Target, an XRE family transcriptional regulator from Bacillota (possibly one domain of it): MLRLRQERQQRGLTQVKLSGMTGIASTDISAIENGWKRPYPGWKKRIAKALGVYGPKADQLFEEIR

Starting binder, a nanobody of 125 residues: QVQLVESGGGSVQAGGSLRLSCAASGSIYSIIVGGWFRQAPGKEREGVAALYASNGVTYYANSVKGRFTVSLDNAKNTVYLQMNSLKPEDTALYYCAAQLSLPDDSILSADELYWGQGTQVTVSA

Co-folded model of the target and the binder:
């Protein structure tokens, strides 16, 4: 799974809530987390900002873990 | 307990067609999203196709668009991948993956992606 899913869940956020915070459709957030869609660079920045993640950790959000 | 079982893989010559099936068994309410991944030897696993049941939105890898079609039969809890105009580069182990709505109200089960064991597709030149 992507680190994004773990970080979102740790903050108690649903994909729908993150969708509202970022303006990205919840199905697109789900597809990104599941690995069916590569996020646009601008979407990566909006997601990272919404989670309060900056610098190298922001890039790590979109890496597969375990 | 929940299982995903793939079928329909095999060997075919280039230009041929195959239809993969993935049946979700066990106690489930519905499939939230059903999709397919593939992995060729020495390559990273890649997303091939997915369909979201709530709104019918689909995702396809660029390499397969126009040739592959993902579909879902909610009455049978089954995800399909119709693969047409197959190329040798499509040779891979194909995995079904799905998010399921379960009778258990655990939030983790709603987010969890369940995986099949994989079915081999081999396309000879």
């Amino acid at each position: 799974m992507l680190r994004l899913r773990q970080e979102r869940q740790q903050r108690g956020l649903t994909q729908v809530k993150l969708s509202g915070m970022t303006g990205i459709a919840s199905t697109d957030i789900s597809a990104i987390e599941n690995g069916w869609k590569r996020p646009y660079p601008g979407w990566k920045k909006r997601i990272a900002k919404a989670l309060g993640v900056y610098g190298p950790k922001a890039d790590q959000l979109f890496e597969e873990i375990r | 307990q929940v299982q995903l079982v793939e079928s329909g893989g095999g060997s075919v010559q280039a230009g041929g067609s195959l239809r993969l099936s993935c049946a979700a068994s066990g106690s489930i309410y519905s499939i939230i999203v059903g999709g397919w991944f593939r992995q060729a030897p020495g390559k990273e696993r890649e997303g091939v196709a997915a369909l979201y049941a709530s709104n019918g939105v689909t995702y396809y890898a660029n390499s397969v668009k126009g040739r592959f079609t993902v579909s879902l039969d909610n009455a049978k809890n089954t995800v399909y991948l119709q693969m047409n105009s197959l190329k040798p580069e499509d040779t891979a182990l194909y995995y079904c993956a799905a998010q399921l709505s379960l009778p258990d109200d655990s939030i983790l089960s709603a987010d969890e992606l369940y995986w099949g064991q994989g079915t081999q597709v081999t396309v000879s030149a």

Residues are numbered sequentially along each chain, not by an antibody scheme. All structures and all verdicts on binding here are computed, not measured.

In the starting model, the target's Trp36 lies in a loop surrounded by the binder's Val33, Phe37, Ala50, Ala97 and Leu113, with backbone hydrogen bonds from the binder's Trp36 and Ala49. The CDR2 residues Tyr52 and Tyr59 meet a helical stretch containing the target's Thr27, Asp28, Ser30 and Ala31. Asp111 in CDR3 faces the target's Arg8 and Gln9, and the framework residue Arg45 pairs with the target's Glu64. Every substitution is made in the binder and compared with the reference, the best design up to that point.

Trial 1. Is Tyr52→Met likely to strengthen binding?

Result: No, it is predicted to weaken it greatly. Tyr52 rests against the target's Thr27, Ser30 and Ala31, and hydrogen-bonds to Ser30 and the backbone of Ala31. With methionine, the binder cannot be placed reliably on the target. A flexible thioether probably replaces neither the flat ring nor its hydroxyl.

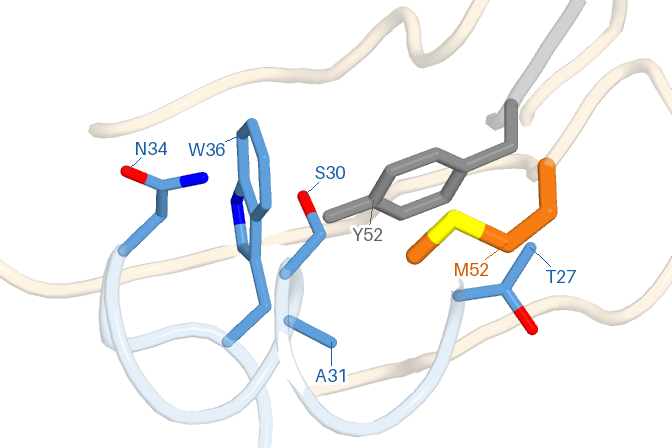
Tyr52→Met near the target's Thr27, Ser30 and Ala31, with the old side chain in gray, the new one in orange and target residues in blue. Throughout, dashed lines are the polar contacts of just the one model drawn; the discussion ignores those that don't recur across predictions.

Trial 2. Would Gly35→Arg be a gain or a loss for binding to the target?

Result: A large predicted loss. The binder's Gly35, in CDR1, only grazes the target's Trp36, and the variant yields no dependable model of the complex. Glycine may matter for the space it leaves, which a long, charged side chain would crowd.

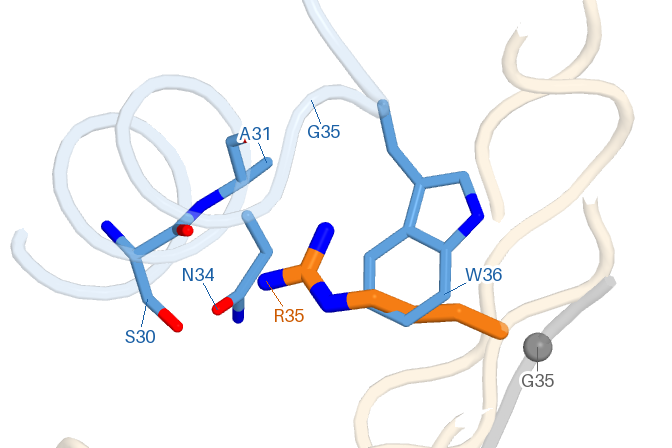
Gly35→Arg, overlaid on the reference pose, near the target's Asn34, Gly35 and Trp36.

Trial 3. Should Asn55→Asp be considered a gain-of-binding variant?

Result: No, it is predicted to lose binding. This CDR2 position brushes the target's Thr27 both before and after the amide becomes a carboxylate. Elsewhere, the binder's Phe37 loses contact with the target's Gly35. The local contacts do not explain the decline.

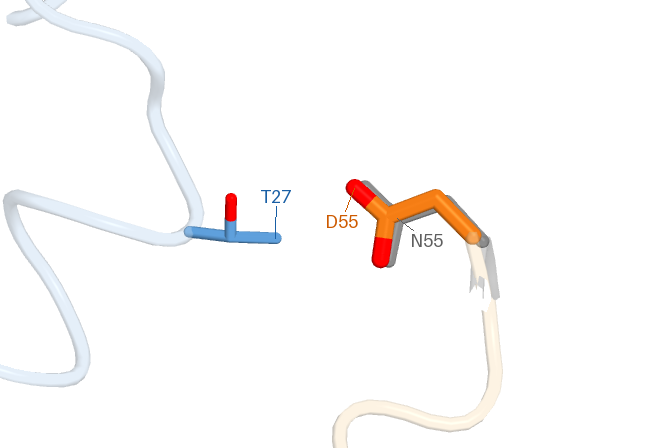
Asn55→Asp beside the target's Thr27.

Trial 4. Does Leu108→Tyr/Asp111→Arg/Leu113→Ser make this a better or a worse binder?

Result: A much worse binder, by prediction. In the reference CDR3, Leu108 skims the target's Gln9, Asp111 forms a salt bridge with Arg8 and a hydrogen bond with Gln9, and Leu113 lies against Asn34 and Trp36. The variant has no trustworthy binding mode. Arg111 would set a positive charge opposite an arginine, and Ser113 would remove nonpolar cover from the tryptophan, but their effects cannot be separated from each other or from that of Tyr108.

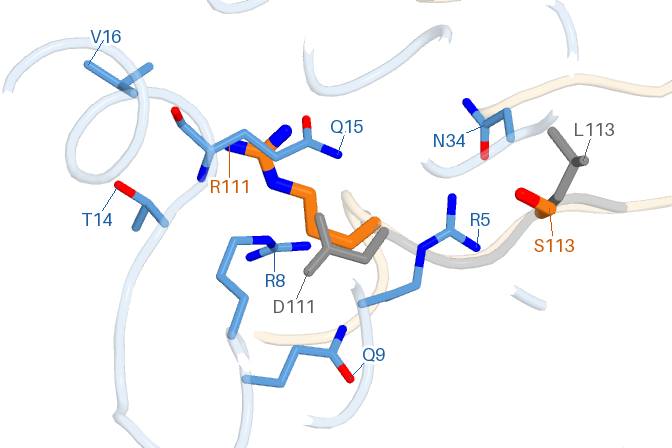
Asp111→Arg and Leu113→Ser, overlaid on the reference pose, near the target's Arg5, Arg8, Gln9 and Asn34.

Trial 5. Would Asp111→Glu tighten or loosen the grip on the target?

Result: Tighten it, according to the prediction. Glu111 keeps the salt bridge to the target's Arg8 and the hydrogen bond to Gln9, while adding a salt bridge and a backbone hydrogen bond with Arg5. The binder's Tyr59 also settles against the target's Asp28. The extra methylene probably lets the carboxylate reach both arginines, outweighing its closeness to the target's like-charged Glu33. This variant becomes the reference.

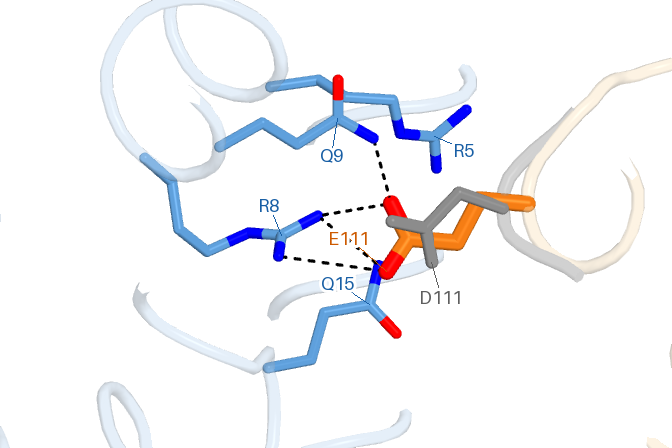
Asp111→Glu among the target's Arg5, Arg8, Gln9 and Gln15.

Trial 6. Following Ser101→Thr/Ile107→Glu/Glu111→Asp, how does the binder compare with the reference?

Result: It is predicted to bind worse. CDR3 positions 101 and 107 have no lasting contact with the target in either design. Asp111 retains the hydrogen bonds with the target's Arg5 and Gln9, but the salt bridges to Arg5 and Arg8 disappear. The shorter acid is a plausible cause, in line with trial 5, although the other substitutions could affect the loop.

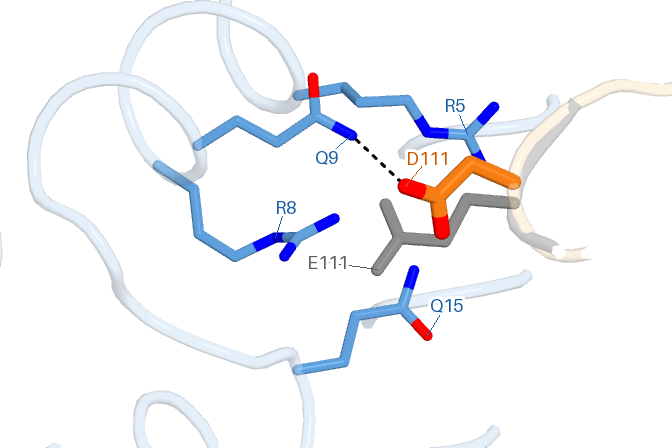
Glu111→Asp near the target's Arg5, Arg8 and Gln9.

Trial 7. Is Val33→Ile/Gly35→Tyr/Tyr52→Leu likely to strengthen binding?

Result: No, it probably weakens it severely. The binder's Val33 and Gly35 border the target's Trp36, and Tyr52 in the current reference also hydrogen-bonds to the target's Asn34. No convincing complex emerges for the variant. It adds bulk beside the tryptophan and removes the hydroxyl at position 52, and either could be enough to unseat the binder.

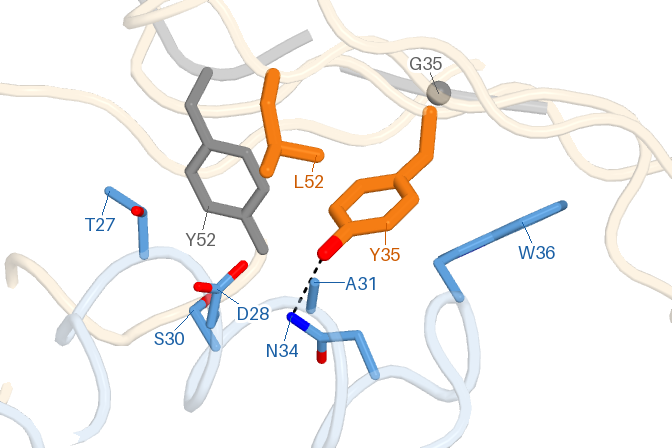
Tyr52→Leu and Gly35→Tyr near the target's Ser30, Ala31, Asn34 and Trp36.

Trial 8. Would Tyr52→His be a gain or a loss for binding?

Result: A large loss is predicted. His52 still touches the target's Thr27, but gives up the tyrosine's packing against Ser30 and Ala31 and its hydrogen bonds to Ser30, Asn34 and the Ala31 backbone. Histidine is aromatic and polar, yet shorter. Taken with the methionine result, this suggests that the site needs the full reach of tyrosine's ring and hydroxyl.

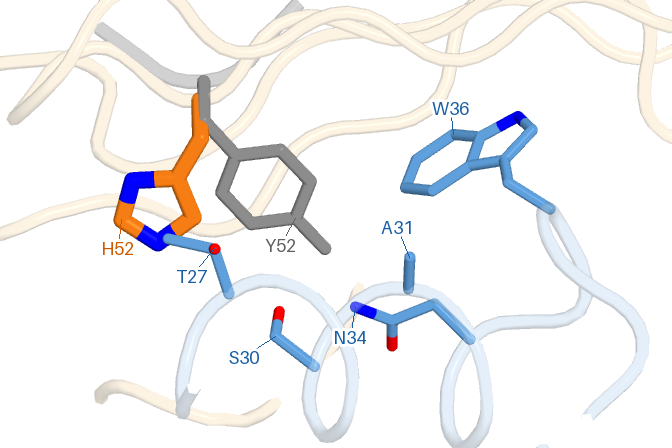
Tyr52→His beside the target's Thr27, Ser30, Ala31 and Asn34.

Trial 9. Should Ala50→Met/Ala97→Val/Glu111→Tyr be considered a gain-of-binding variant?

Result: No, its predicted binding falls sharply. Ala50 in CDR2 and Ala97 in CDR3 both sit against the target's Trp36, while Glu111 pairs with Arg5 and Arg8. The variant's position on the target is left uncertain. Larger side chains may squeeze the tryptophan out, and a neutral tyrosine cannot form salt bridges, but no single cause is isolated.

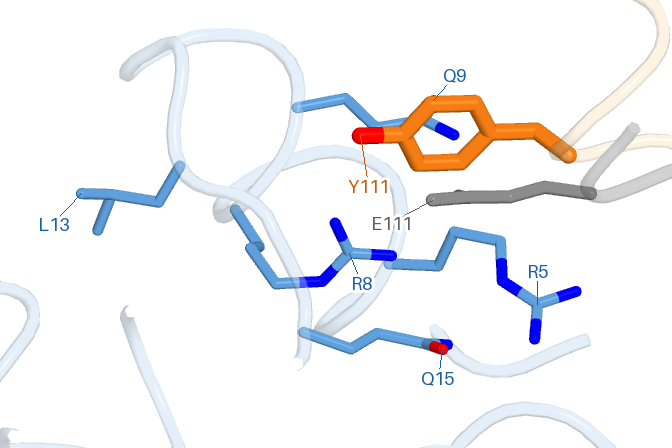
Glu111→Tyr, overlaid on the reference pose, near the target's Arg5, Arg8 and Gln9.

Trial 10. Does Ala50→Phe/Ala97→Asn/Leu113→Val turn this into a better or a worse binder?

Result: A far worse one in the computed comparison. All three original residues touch the target's Trp36, with Leu113 also meeting Asn34, and the variant finds no credible fit. One wall of the pocket becomes bulky, another polar and another shorter. Because Glu111 is unchanged, the result suggests that reshaping this pocket can be damaging by itself.

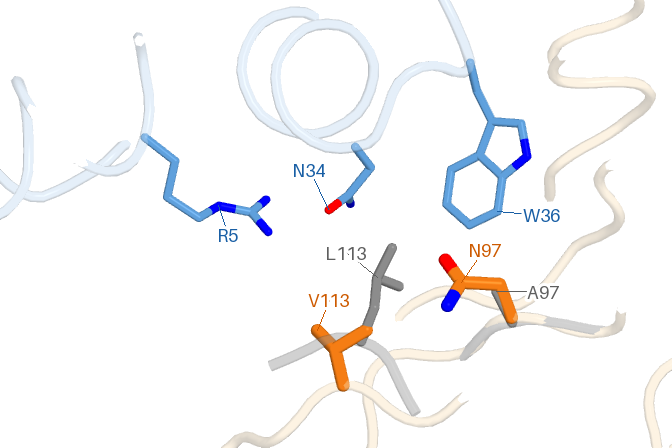
Leu113→Val and Ala97→Asn, overlaid on the reference pose, near the target's Asn34 and Trp36.

Trial 11. Would Tyr59→Met tighten or loosen the grip on the target?

Result: It is expected to loosen it considerably. Tyr59 lies against the target's Asp28, Ala31 and Lys37, and hydrogen-bonds to the Asp28 side chain and the backbone of Thr27 and Asp28. Met59 keeps that packing and extends it to Thr27, but makes none of the hydrogen bonds. Filling the space is apparently insufficient without the polar anchor.

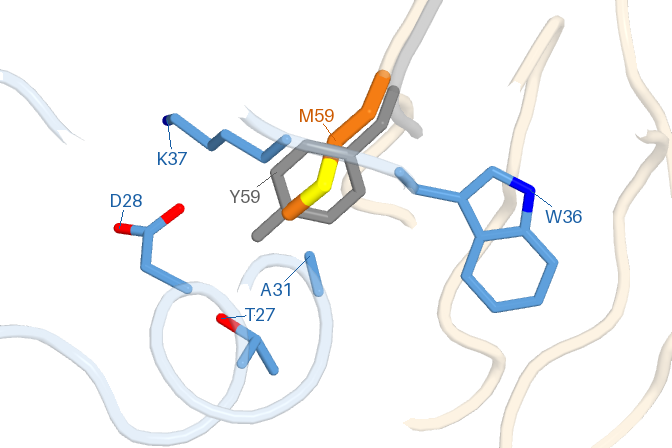
Tyr59→Met among the target's Thr27, Asp28, Ala31 and Lys37.

Trial 12. Following Tyr52→Met/Tyr59→Ser/Glu111→Gly, how does the binder compare with the reference?

Result: It is predicted to bind much worse. Both tyrosines facing the target's Thr27 to Ala31 stretch are gone, as is the acid facing Arg5 and Arg8, and the complex can no longer be modelled with confidence. Tyr52→Met was already damaging alone, so little can be inferred about Ser59 or Gly111 individually.

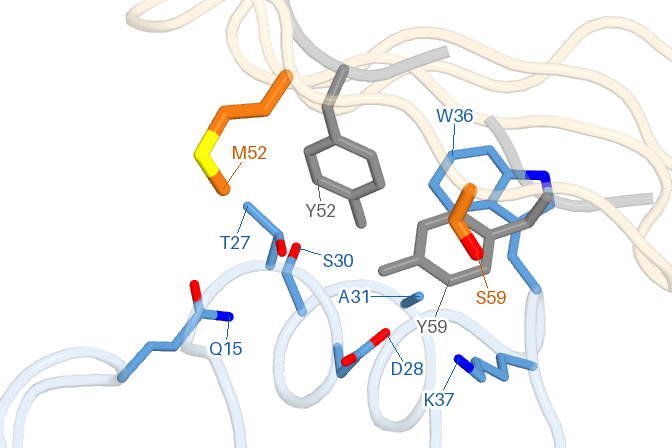
Tyr59→Ser and Tyr52→Met near the target's Thr27, Asp28, Ser30, Ala31 and Lys37.

Trial 13. Is Ser54→Arg/Asp104→Gly/Ile107→Trp likely to strengthen binding?

Result: Yes, it is predicted to. Ile107 had no persistent contact, whereas Trp107 spreads over the target's Gln9 and the loop residues Gly12, Leu13 and Thr14. Arg54 in CDR2 only skims the target's Ser26 and Thr27, much as serine skimmed Thr27, and position 104 in CDR3 remains out of steady contact. The broad indole ring covering additional surface is the likeliest explanation, though it is not tested alone. All three substitutions pass into the new reference.

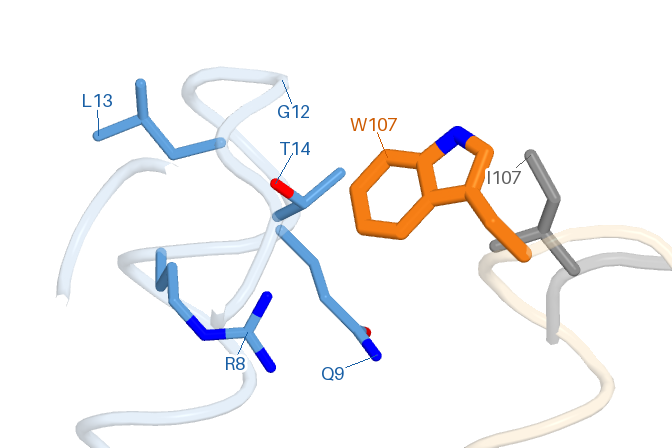
Ile107→Trp beside the target's Gln9, Gly12, Leu13 and Thr14.

Trial 14. Would Ser101→Ala be a gain or a loss for binding?

Result: Neither one, as far as the prediction shows. Serine and alanine alike make no regular contact with the target from this CDR3 position, so the hydroxyl seems dispensable. The reference keeps Ser101.

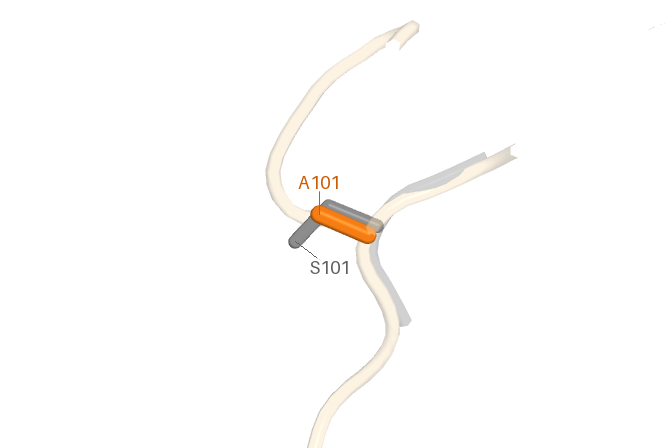
Ser101→Ala, with no target residue close enough to be drawn.

Trial 15. Should Ala50→Arg/Tyr59→His/Leu113→Gln be considered a gain-of-binding variant?

Result: No, it is expected to lose binding heavily. Ala50 and Leu113 give the target's Trp36 nonpolar neighbours, and Tyr59 hydrogen-bonds to Thr27 and Asp28. The variant has no well-defined place on the target. Charged or polar groups beside the tryptophan and a shorter ring at position 59 could each contribute.

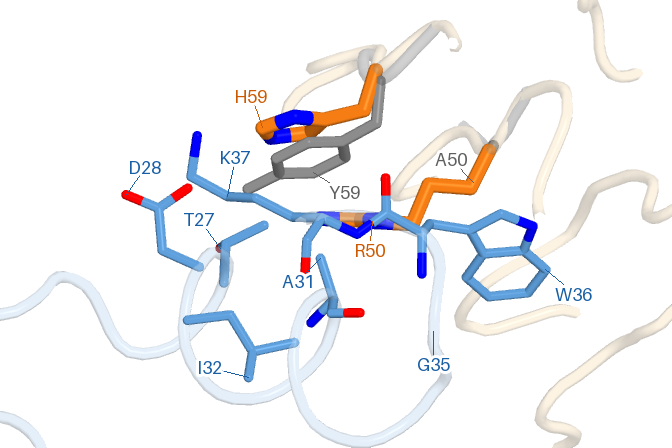
Tyr59→His and Ala50→Arg, overlaid on the reference pose, near the target's Thr27, Asp28, Trp36 and Lys37.

Trial 16. Does Trp107→Glu/Ala110→Ser/Glu111→Asp make this a better or a worse binder?

Result: A worse binder, by prediction. Of the patch that Trp107 covered, Glu107 touches only the target's Thr14. Asp111 keeps its links to Arg8 and Gln9 and still rests against Arg5, but loses the salt bridge and backbone hydrogen bond with Arg5 and the contact with Gln15. Position 110 makes no sustained contact either way.

Elsewhere, the binder's Leu108 trades packing against the target's Gln9 for a backbone hydrogen bond to it and contact with Thr14. The binder's Arg45 and Gln99 lose their links to the target's Glu64 and Asn34, respectively. The losses at 107 and 111 probably both matter, but their shares are unknown.

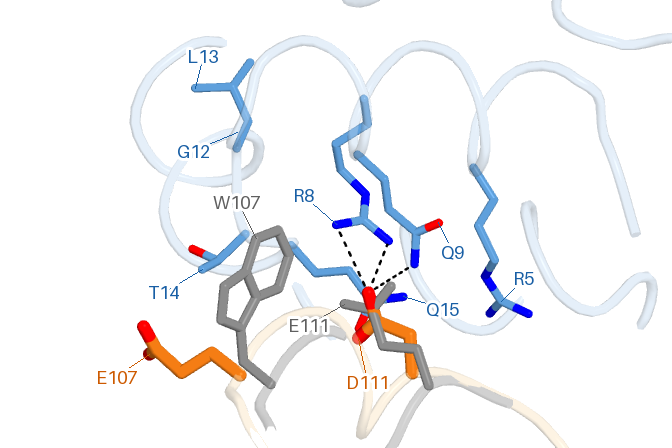
Glu111→Asp and Trp107→Glu near the target's Arg5, Arg8, Gln9 and Thr14.

Trial 17. Would Ile32→Leu tighten or loosen the grip on the target?

Result: Neither, with predicted binding about the same. This CDR1 position holds no consistent target contact with either isomer, and the swap preserves size and nonpolar character. The reference keeps Ile32.

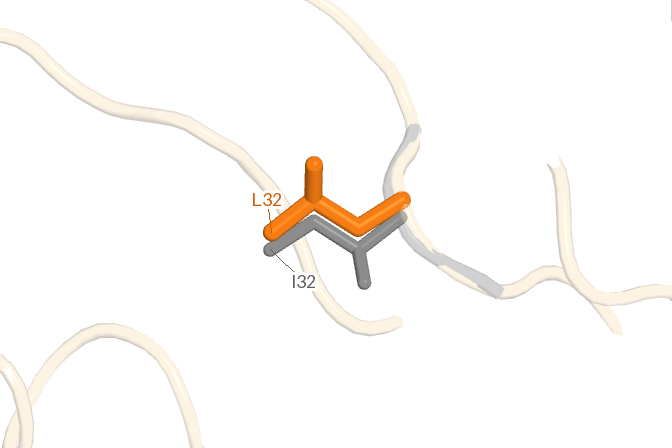
Ile32→Leu, with no target residue near enough to appear.

The best design overall is the one from trial 13, carrying Ser54→Arg/Asp104→Gly/Ile107→Trp/Asp111→Glu. It is predicted to bind far better than the starting nanobody, and its interface is modelled with confidence.

Final sequence: QVQLVESGGGSVQAGGSLRLSCAASGSIYSIIVGGWFRQAPGKEREGVAALYARNGVTYYANSVKGRFTVSLDNAKNTVYLQMNSLKPEDTALYYCAAQLSLPGDSWLSAEELYWGQGTQVTVSA

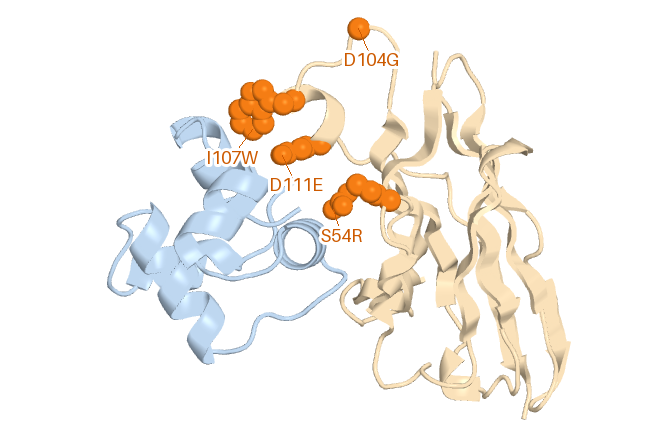
The whole final complex, with the target in pale blue, the binder in pale orange and the side chains that differ from the start as orange spheres.

For this target, the predictions favor a close, largely nonpolar pocket around its Trp36, formed by the binder's Val33, Phe37, Ala50, Ala97 and Leu113, with glycine leaving room at binder position 35. They favor tyrosines at 52 and 59, which combine packing with hydrogen bonds along the target's Thr27 to Asn34 stretch. At 111, they favor glutamate, an acid long enough to engage both of the target's Arg5 and Arg8. A broad aromatic at 107, covering the target's Gln9 and Gly12 to Thr14, also appears useful, although that evidence comes from combined substitutions.

The predictions argue against replacing either tyrosine, shortening the acid at 111 or putting aspartate at 55. Removing the negative charge at 111 and adding bulk or polarity around the target's Trp36 also look unfavorable, mostly on the evidence of grouped changes. Conservative swaps away from the interface, as at binder positions 32 and 101, are expected to make little difference.